The starting design was a 63-residue minibinder that laid its third strand alongside a strand of its target, a nuclear transport factor 2 family protein from Actinomycetes.

Target sequence: MSPTRRGRGRLPRVEGIFASDIQVFRFFADGTVLDVLVKPAPGPDQAAAIEGWLRPGTAQRGVHRSTYAVSGGRLSFTTRSHVNEARITVQGVWRGGQLVLDLTGGGRVEKARRFQRIDVGRSLR

Starting binder: SIFEELLKSGNKFEVLYVNKKKEIEETYSDVKASDFEPIVKRLEKKAKREGAIVIYIVIFKKV

Modelled complex:
């Protein structure tokens, strides 16, 4: 782990639930990332239900599980397309409180997709 | 849209009924595409009356 120091403590915190349109990523402190499609596009009002349902267990249907890395302030992981199971490479950075991610694979290139944190205001650990 | 593609491709769904207190109240598992519309229409009508939310998790065939 090569944390970058900026003022006080470690930055940024990736752990949480992030959404862009219907695609949801949930990042865990242990390096686990879960990937699911949720309709309608979720916001803060859905975060508690998603947190309760989207868990790191192995029996979750419709959920892709992978491992993410943070190096030099950059996030990276591989997931799979929900449509055709093709490998999707995900890379990006924090920008203005959002995750800005490039998704490549499955015959598609999506640049600078903005993933909004939806679990804001949740304080319990 | 990806949702429309999913409806056409015969996939399955998990449908969550989330009540006004943001708790999962009902779960419908392995919902086939053919059963999706009747369930969704009923739950969305109920959700409108009760201030609830319906969430759909899309499950692709593993074949």
């Amino acid at each position: 782990m090569s944390p970058t120091r900026r003022g006080r403590g470690r930055l940024p915190r990736v752990e949480g639930i992030f959404a862009s349109d219907i695609q949801v990523f949930r990042f865990f402190a242990d390096g686990t990332v879960l990937d699911v499609l949720v309709k309608p596009a979720p916001g803060p009002d859905q975060a508690a239900a998603i947190e309760g349902w989207l868990r790191p267990g192995t029996a979750q249907r419709g959920v892709h599980r992978s491992t993410y890395a943070v190096s030099g302030g950059r996030l990276s992981f591989t997931t799979r397309s929900h449509v055709n199971e093709a490998r999707i490479t995900v890379q990006g950075v924090w920008r203005g409180g959002q995750l800005v991610l490039d998704l490549t694979g499955g015959g598609r290139v999506e640049k600078a997709r903005r993933f909004q944190r939806i679990d804001v205001g949740r304080s319990l650990r | 849209s990806i949702f429309e593609e999913l409806l056409k491709s015969g996939n399955k769904f998990e449908v969550l009924y989330v009540n006004k207190k943001k708790e999962i109240e009902e779960t419908y598992s392995d919902v086939k595409a053919s059963d999706f519309e009747p369930i969704v229409k009923r739950l969305e009508k109920k959700a409108k009356r009760e201030g609830a939310i319906v969430i759909y998790i899309v499950i692709f065939k593993k074949v």

Binder Tyr56 and Val58 formed backbone hydrogen bonds with target Lys39 and Leu37. The binder's Glu14, Leu16, Ile24 and Ile57 gathered around target Trp53, while its Lys22 and Asp30 made salt bridges with target Asp45 and Arg61. Every structure and effect on binding reported here came from computation, not experiment. Each candidate was made by editing the reference, the best binder up to that point.

## Candidate 1

Phenylalanine in place of Glu14, tyrosine in place of Ile55 and leucine in place of Phe60 lowered computed binding. The original side chains had hydrogen-bonded to target Trp53, packed against target Val38 and Gln46, and rested on target His82, respectively. The candidate could not be placed reliably on the target, so its contacts offered no explanation.

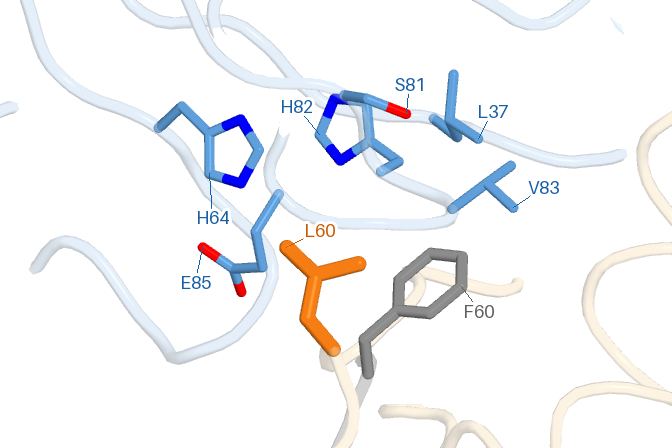
Leucine (orange) in place of Phe60 (gray), with target residues including His82, Val83 and Glu85 in blue. Throughout, dashed lines are the polar contacts of just the one model drawn; some don't hold up in repeat predictions, and the text doesn't count them.

## Candidate 2

Tryptophan in place of Ile24 and leucine in place of Ile57 left computed binding about level. The binder shifted, both positions left target Trp53, and Leu57 settled against target Arg61. Binder Lys22 also lost its salt bridge, suggesting that these starting contacts were dispensable.

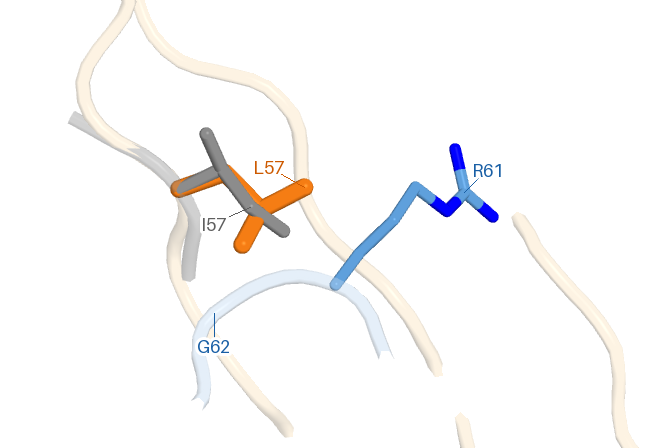
Leucine in place of Ile57 near target Arg61 and Gly62, with the old binder laid onto the new pose.

## Candidate 3

With alanine in place of Leu6, valine in place of Ile24 and histidine in place of Ile55, the modelled interaction hardly changed. Binder Val24 still reached target Trp53, and His55 lay against target Val38, Ile50 and Trp53. New packing may have offset the polar contacts lost by binder Glu14 and Lys22.

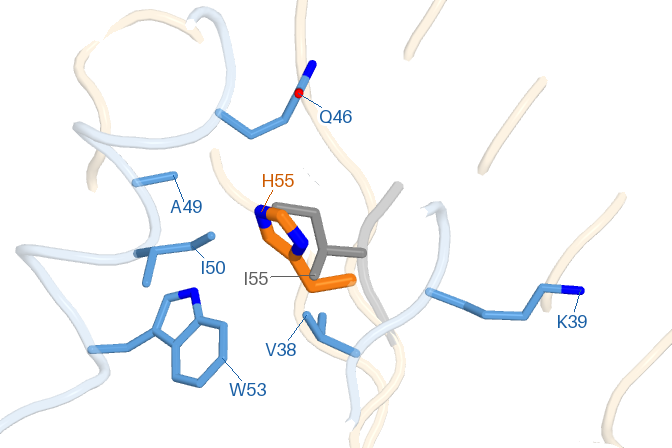
Histidine in place of Ile55 among target Val38, Ile50 and Trp53.

## Candidate 4

Glycine in place of Lys22 and arginine in place of Gly51 made the modelled interaction far stronger, and this candidate became the reference. The salt bridge to target Asp45 passed from binder position 22 to Arg51, while Gly22 lay lightly against target Ala49, Gly52 and Trp53. The binder shifted, its first helix gaining contacts with target Leu37 and Val83 as its Glu14 and Leu16 left Trp53. Removing a side chain beside the target helix while supplying the charge from another loop plausibly allowed a better fit, though neither edit was tested alone.

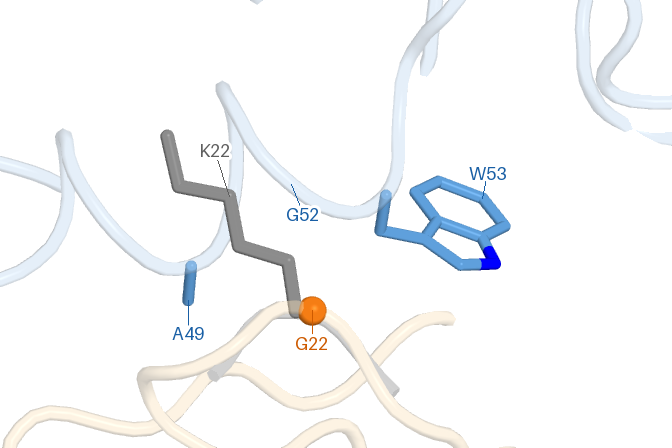
Glycine in place of Lys22 near target Ala49, Gly52 and Trp53, with the old binder overlaid on the new pose.

## Candidate 5

Leucine in place of each of Lys20, Ala52 and Phe60 sent computed binding sharply down. Binder Phe60 had covered target Val83, Asn84 and Glu85, whereas leucine only grazed target His82, perhaps lacking the ring's breadth. The binder also moved, losing its backbone bond to target Ala49 and its Glu44 salt bridge to target Lys39.

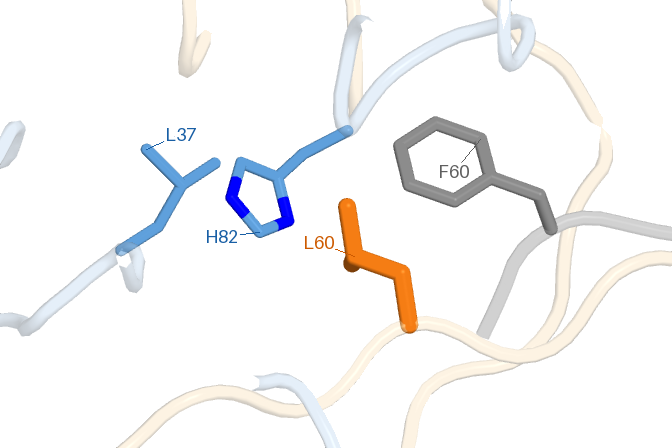
Leucine in place of Phe60 near target Leu37 and His82, with the old binder superimposed.

## Candidate 6

Tyrosine in place of Glu5, arginine in place of Lys20 and leucine in place of Ile59 were expected neither to help nor to hurt. Binder Tyr5 kept the packing on target Val83 but, being uncharged, lost the salt bridge to target Arg108. Binder Leu59 left target Arg61, for which new packing by binder Leu16 may have compensated.

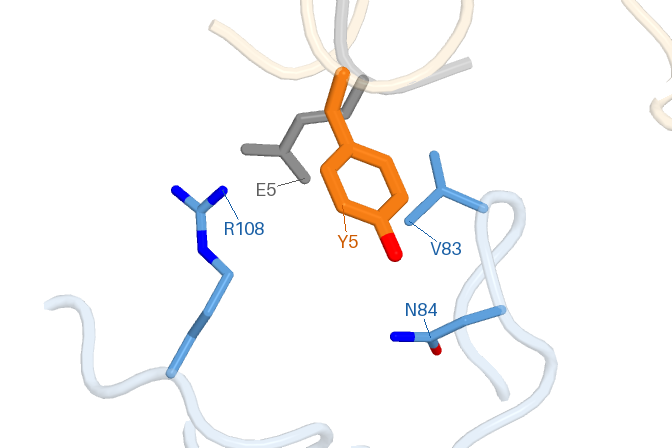
Tyrosine in place of Glu5 beside target Val83, Asn84 and Arg108.

## Candidate 7

Asparagine in place of Lys21, methionine in place of Gly22 and tryptophan in place of Ile55 greatly weakened the modelled interaction. In a shifted pose, binder Met22 pressed on target Ala49 and Gly52, and position 55 exchanged target Trp53 for Pro40. Added bulk at either site may have displaced the binder from its seat on the target helix.

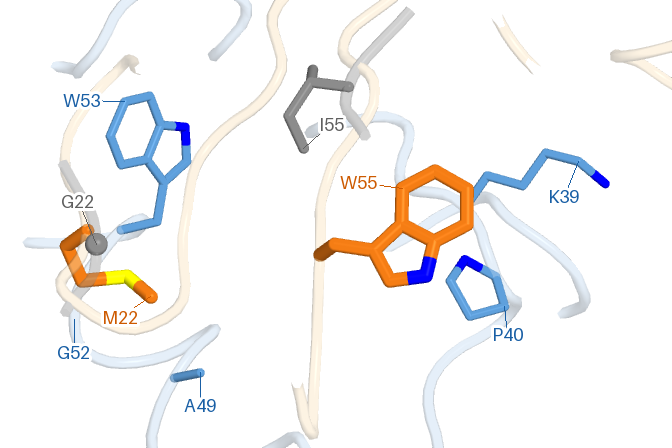
Tryptophan in place of Ile55 and methionine in place of Gly22 near target Pro40, Ala49 and Trp53, with the old binder superimposed.

## Candidate 8

With serine in place of Val18 and tyrosine in place of both Glu44 and Arg51, computed binding went down. The small, polar serine kept little of valine's contact with target Trp53. The tyrosines still packed on target Pro40 and Asp45, but the salt bridges to target Lys39 and Asp45 were gone. Any of these losses could have contributed.

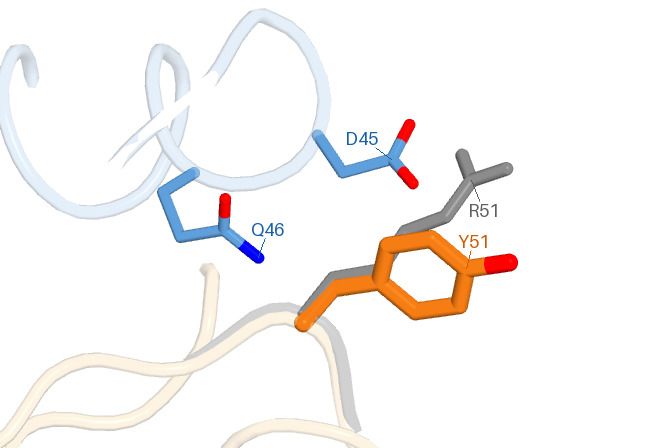
Tyrosine in place of Arg51 beside target Asp45 and Gln46.

## Candidate 9

Threonine in place of Leu6 and glutamine in place of Val54 made little difference to computed binding. Threonine loosened the contact with target Leu37 and Val83. Glutamine added packing on target Lys39 and kept the backbone bond to it, which requires no particular side chain.

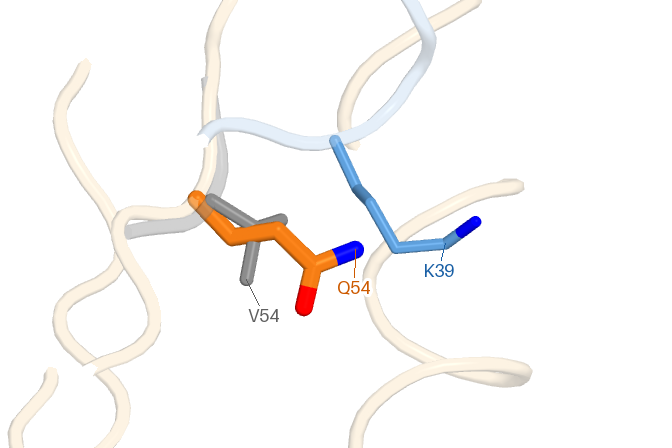
Glutamine in place of Val54 beside target Lys39.

## Candidate 10

Aspartate in place of both Phe3 and Glu5, with isoleucine in place of Tyr56, was expected to help, and all three edits entered the reference. Binder Asp3 traded packing on target Lys39 for a salt bridge, although it sat near the like-charged target Asp21, and binder Asp5 kept glutamate's contacts. Binder Ile56 still packed on Lys39 and gained a backbone bond to target Leu37. Beta-branched residues favor strands, so isoleucine may have steadied the pairing.

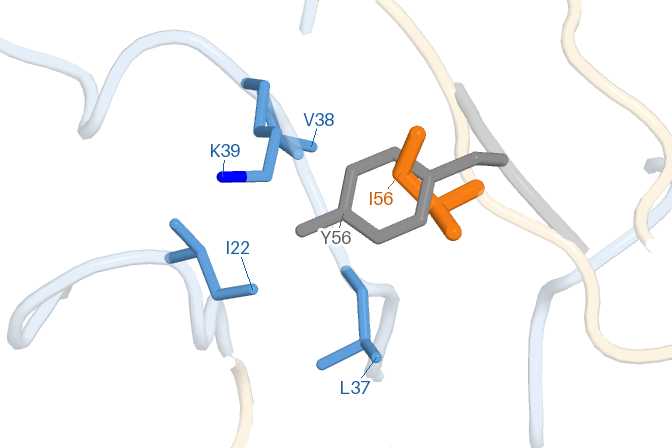
Isoleucine in place of Tyr56 alongside target Leu37, Val38 and Lys39.

## Candidate 11

Leucine in place of Val18 and phenylalanine in place of Lys20 left the modelled interaction much as it was. Leucine packed on target Trp53 as valine had, suggesting room for either aliphatic side chain. Binder Phe20 regained a backbone bond to target Ala49 without evident benefit.

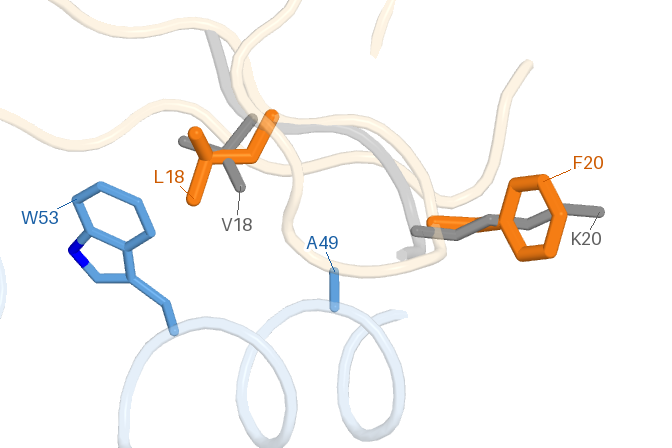
Leucine in place of Val18 and phenylalanine in place of Lys20 near target Ala49 and Trp53.

## Candidate 12

With histidine in place of both Glu14 and Lys20, and valine in place of Ile53, computed binding held steady. Valine preserved the packing against target Val38, Gln46, Ala49 and Ile50. Salt bridges from binder positions 14 and 44 to target Arg61 and Lys39 disappeared, so neither seemed essential.

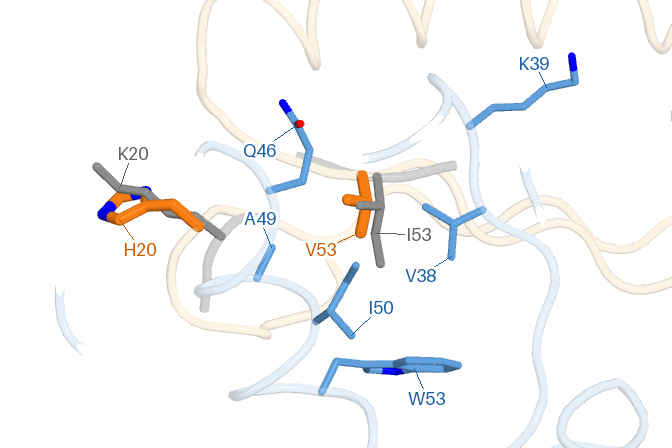
Valine in place of Ile53 and histidine in place of Lys20 near target Val38, Gln46, Ala49 and Ile50.

## Candidate 13

Asparagine in place of Lys20, glycine in place of Ala52 and isoleucine in place of Val54 were expected to have little effect. Both loop positions skimmed the target helix before and after. Isoleucine reproduced valine's backbone bond and packing with target Lys39, although binder Glu44 lost hold of that lysine.

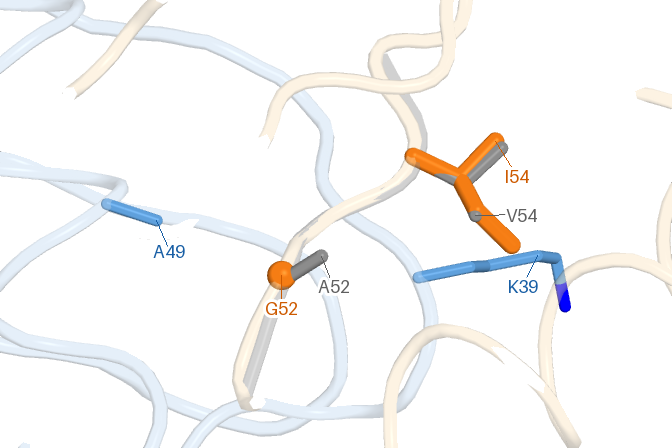
Isoleucine in place of Val54 and glycine in place of Ala52 near target Lys39 and Ala49.

## Candidate 14

Arginine in place of Gly22, tyrosine in place of Val40 and methionine in place of Val54 were expected to hurt badly. Binder Arg22 met target Gly52 and brought a positive charge close to target Arg55, so crowding and repulsion were both plausible. Binder Tyr40 spread from target Lys39 onto Pro40, while binder Met54 kept valine's contacts.

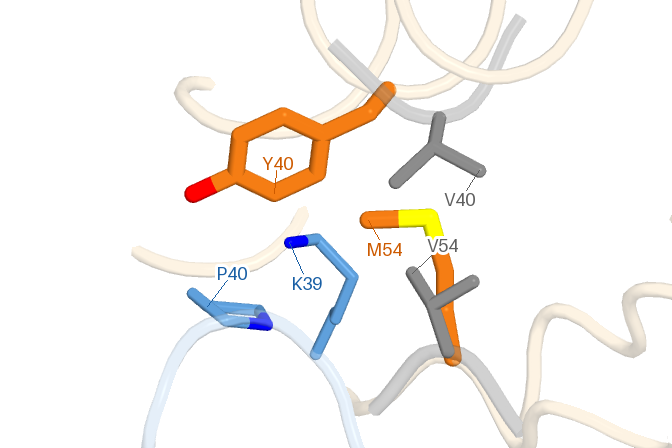
Methionine in place of Val54 and tyrosine in place of Val40 beside target Lys39 and Pro40.

## Candidate 15

With leucine in place of Asp3 and tyrosine in place of both Thr27 and Ile53, the modelled interaction got weaker. Binder Ile53 had nestled among target Val38, Gln46, Ala49 and Ile50, but tyrosine only brushed Gln46 in a shifted pose, probably because its ring was too large. Binder Leu3 also gave up the salt bridge to target Lys39.

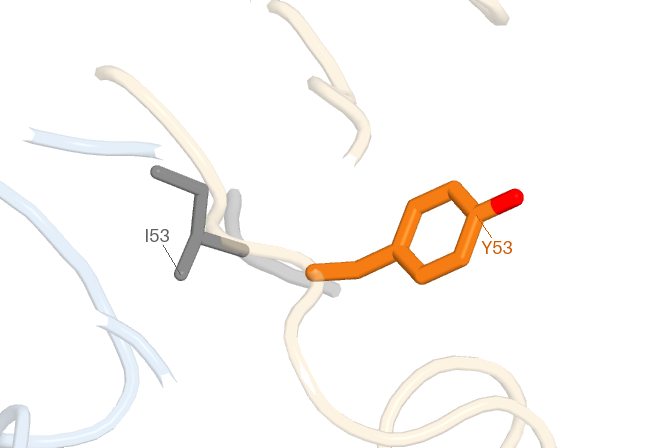
Tyrosine in place of Ile53, with the old binder superimposed and no target residue close enough to draw.

## Candidate 16

Phenylalanine in place of Asp3, glutamate in place of Asp5 and threonine in place of Val58 raised computed binding, giving a new reference. Binder Val58 had scarcely reached target His82, whereas threonine, similar in shape but bearing a hydroxyl, hydrogen-bonded to its backbone. Binder Phe3 packed on target Lys39 again, and binder Ile2 gained a hydrogen bond to target Asp21. Because positions 3 and 5 had reverted, the net gain over candidate 4 belonged to binder Ile56 and Thr58 together.

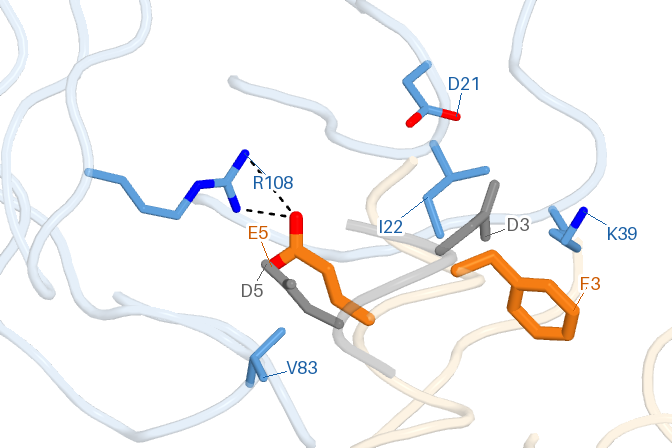
Phenylalanine in place of Asp3 and glutamate in place of Asp5 near target Asp21, Lys39, Val83 and Arg108.

## Candidate 17

Tryptophan in place of Phe3 and aspartate in place of Glu5 produced no clear change in computed binding. The larger ring reached target Ile22 as well as Lys39, and the shorter acid still paired with target Arg108. The extra packing may have balanced the loss of binder Ile2's hydrogen bond.

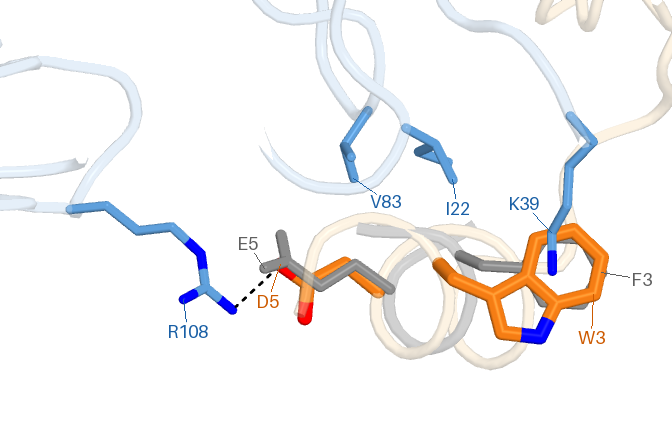
Aspartate in place of Glu5 and tryptophan in place of Phe3 near target Ile22, Lys39, Val83 and Arg108.

## Candidate 18

With glutamine in place of Ile53 and aspartate in place of Ile57, the modelled interaction stayed about as strong. Flexible glutamine kept isoleucine's packing partners and hydrogen-bonded to the backbone of target Pro40, which perhaps paid for enclosing a polar group. Aspartate remained against target Arg61 and Gly62 without forming a salt bridge.

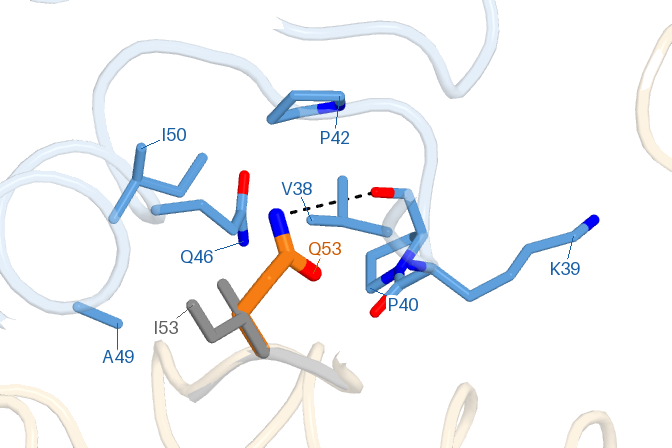
Glutamine in place of Ile53 among target Val38, Pro40, Gln46 and Ile50.

## Candidate 19

Methionine in place of Asn19 and tyrosine in place of Ile24 brought computed binding down. Position 19 lost a faint contact with target Ala49, and position 24 stayed at the fringe of target Trp53. Binder Glu5 and Leu16 lost packing elsewhere, but the local contacts did not explain the decline.

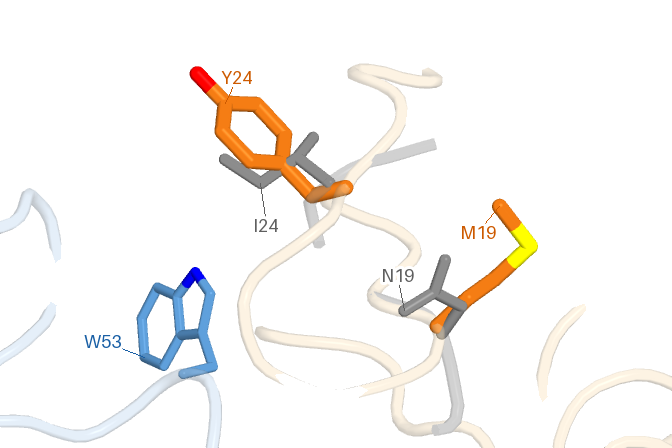
Tyrosine in place of Ile24 and methionine in place of Asn19, with target Trp53.

## The preferred design

Candidate 16 ranked best overall, with computed binding far above that of the start. It differed from that design by Gly22, Arg51, Ile56 and Thr58, and its interface was predicted with confidence.

Final binder: SIFEELLKSGNKFEVLYVNKKGEIEETYSDVKASDFEPIVKRLEKKAKRERAIVIIITIFKKV

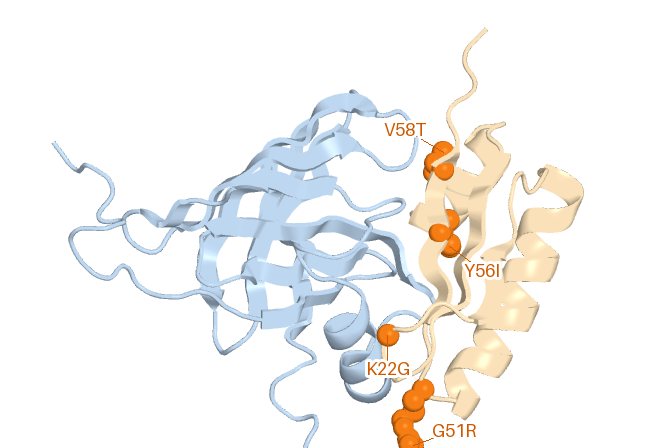
The final complex, with the target pale blue, the binder pale orange and side chains that differ from the start as orange spheres.

The predictions favored a binder whose third strand paired with target Leu37 and Lys39 through the backbone at positions 56 and 54, with isoleucine at 56 and threonine at 58 to reach the backbone of target His82. Against the target helix, they favored glycine at binder position 22, arginine at 51 beside target Asp45, modest aliphatic side chains at 18 and 55 on target Trp53, and a compact or flexible residue at 53. Binder Leu6 and Phe60 covered target Val83, while binder positions 3, 5 and 20 tolerated variety.

Since edits came in groups, these single-position preferences remained inferences. With that caution, the predictions argued against leucine at binder position 60, against removing Val18's packing together with the charges at 44 and 51, and most consistently against bulk facing the target helix, whether a long side chain at 22 or a large aromatic ring at 53 or 55.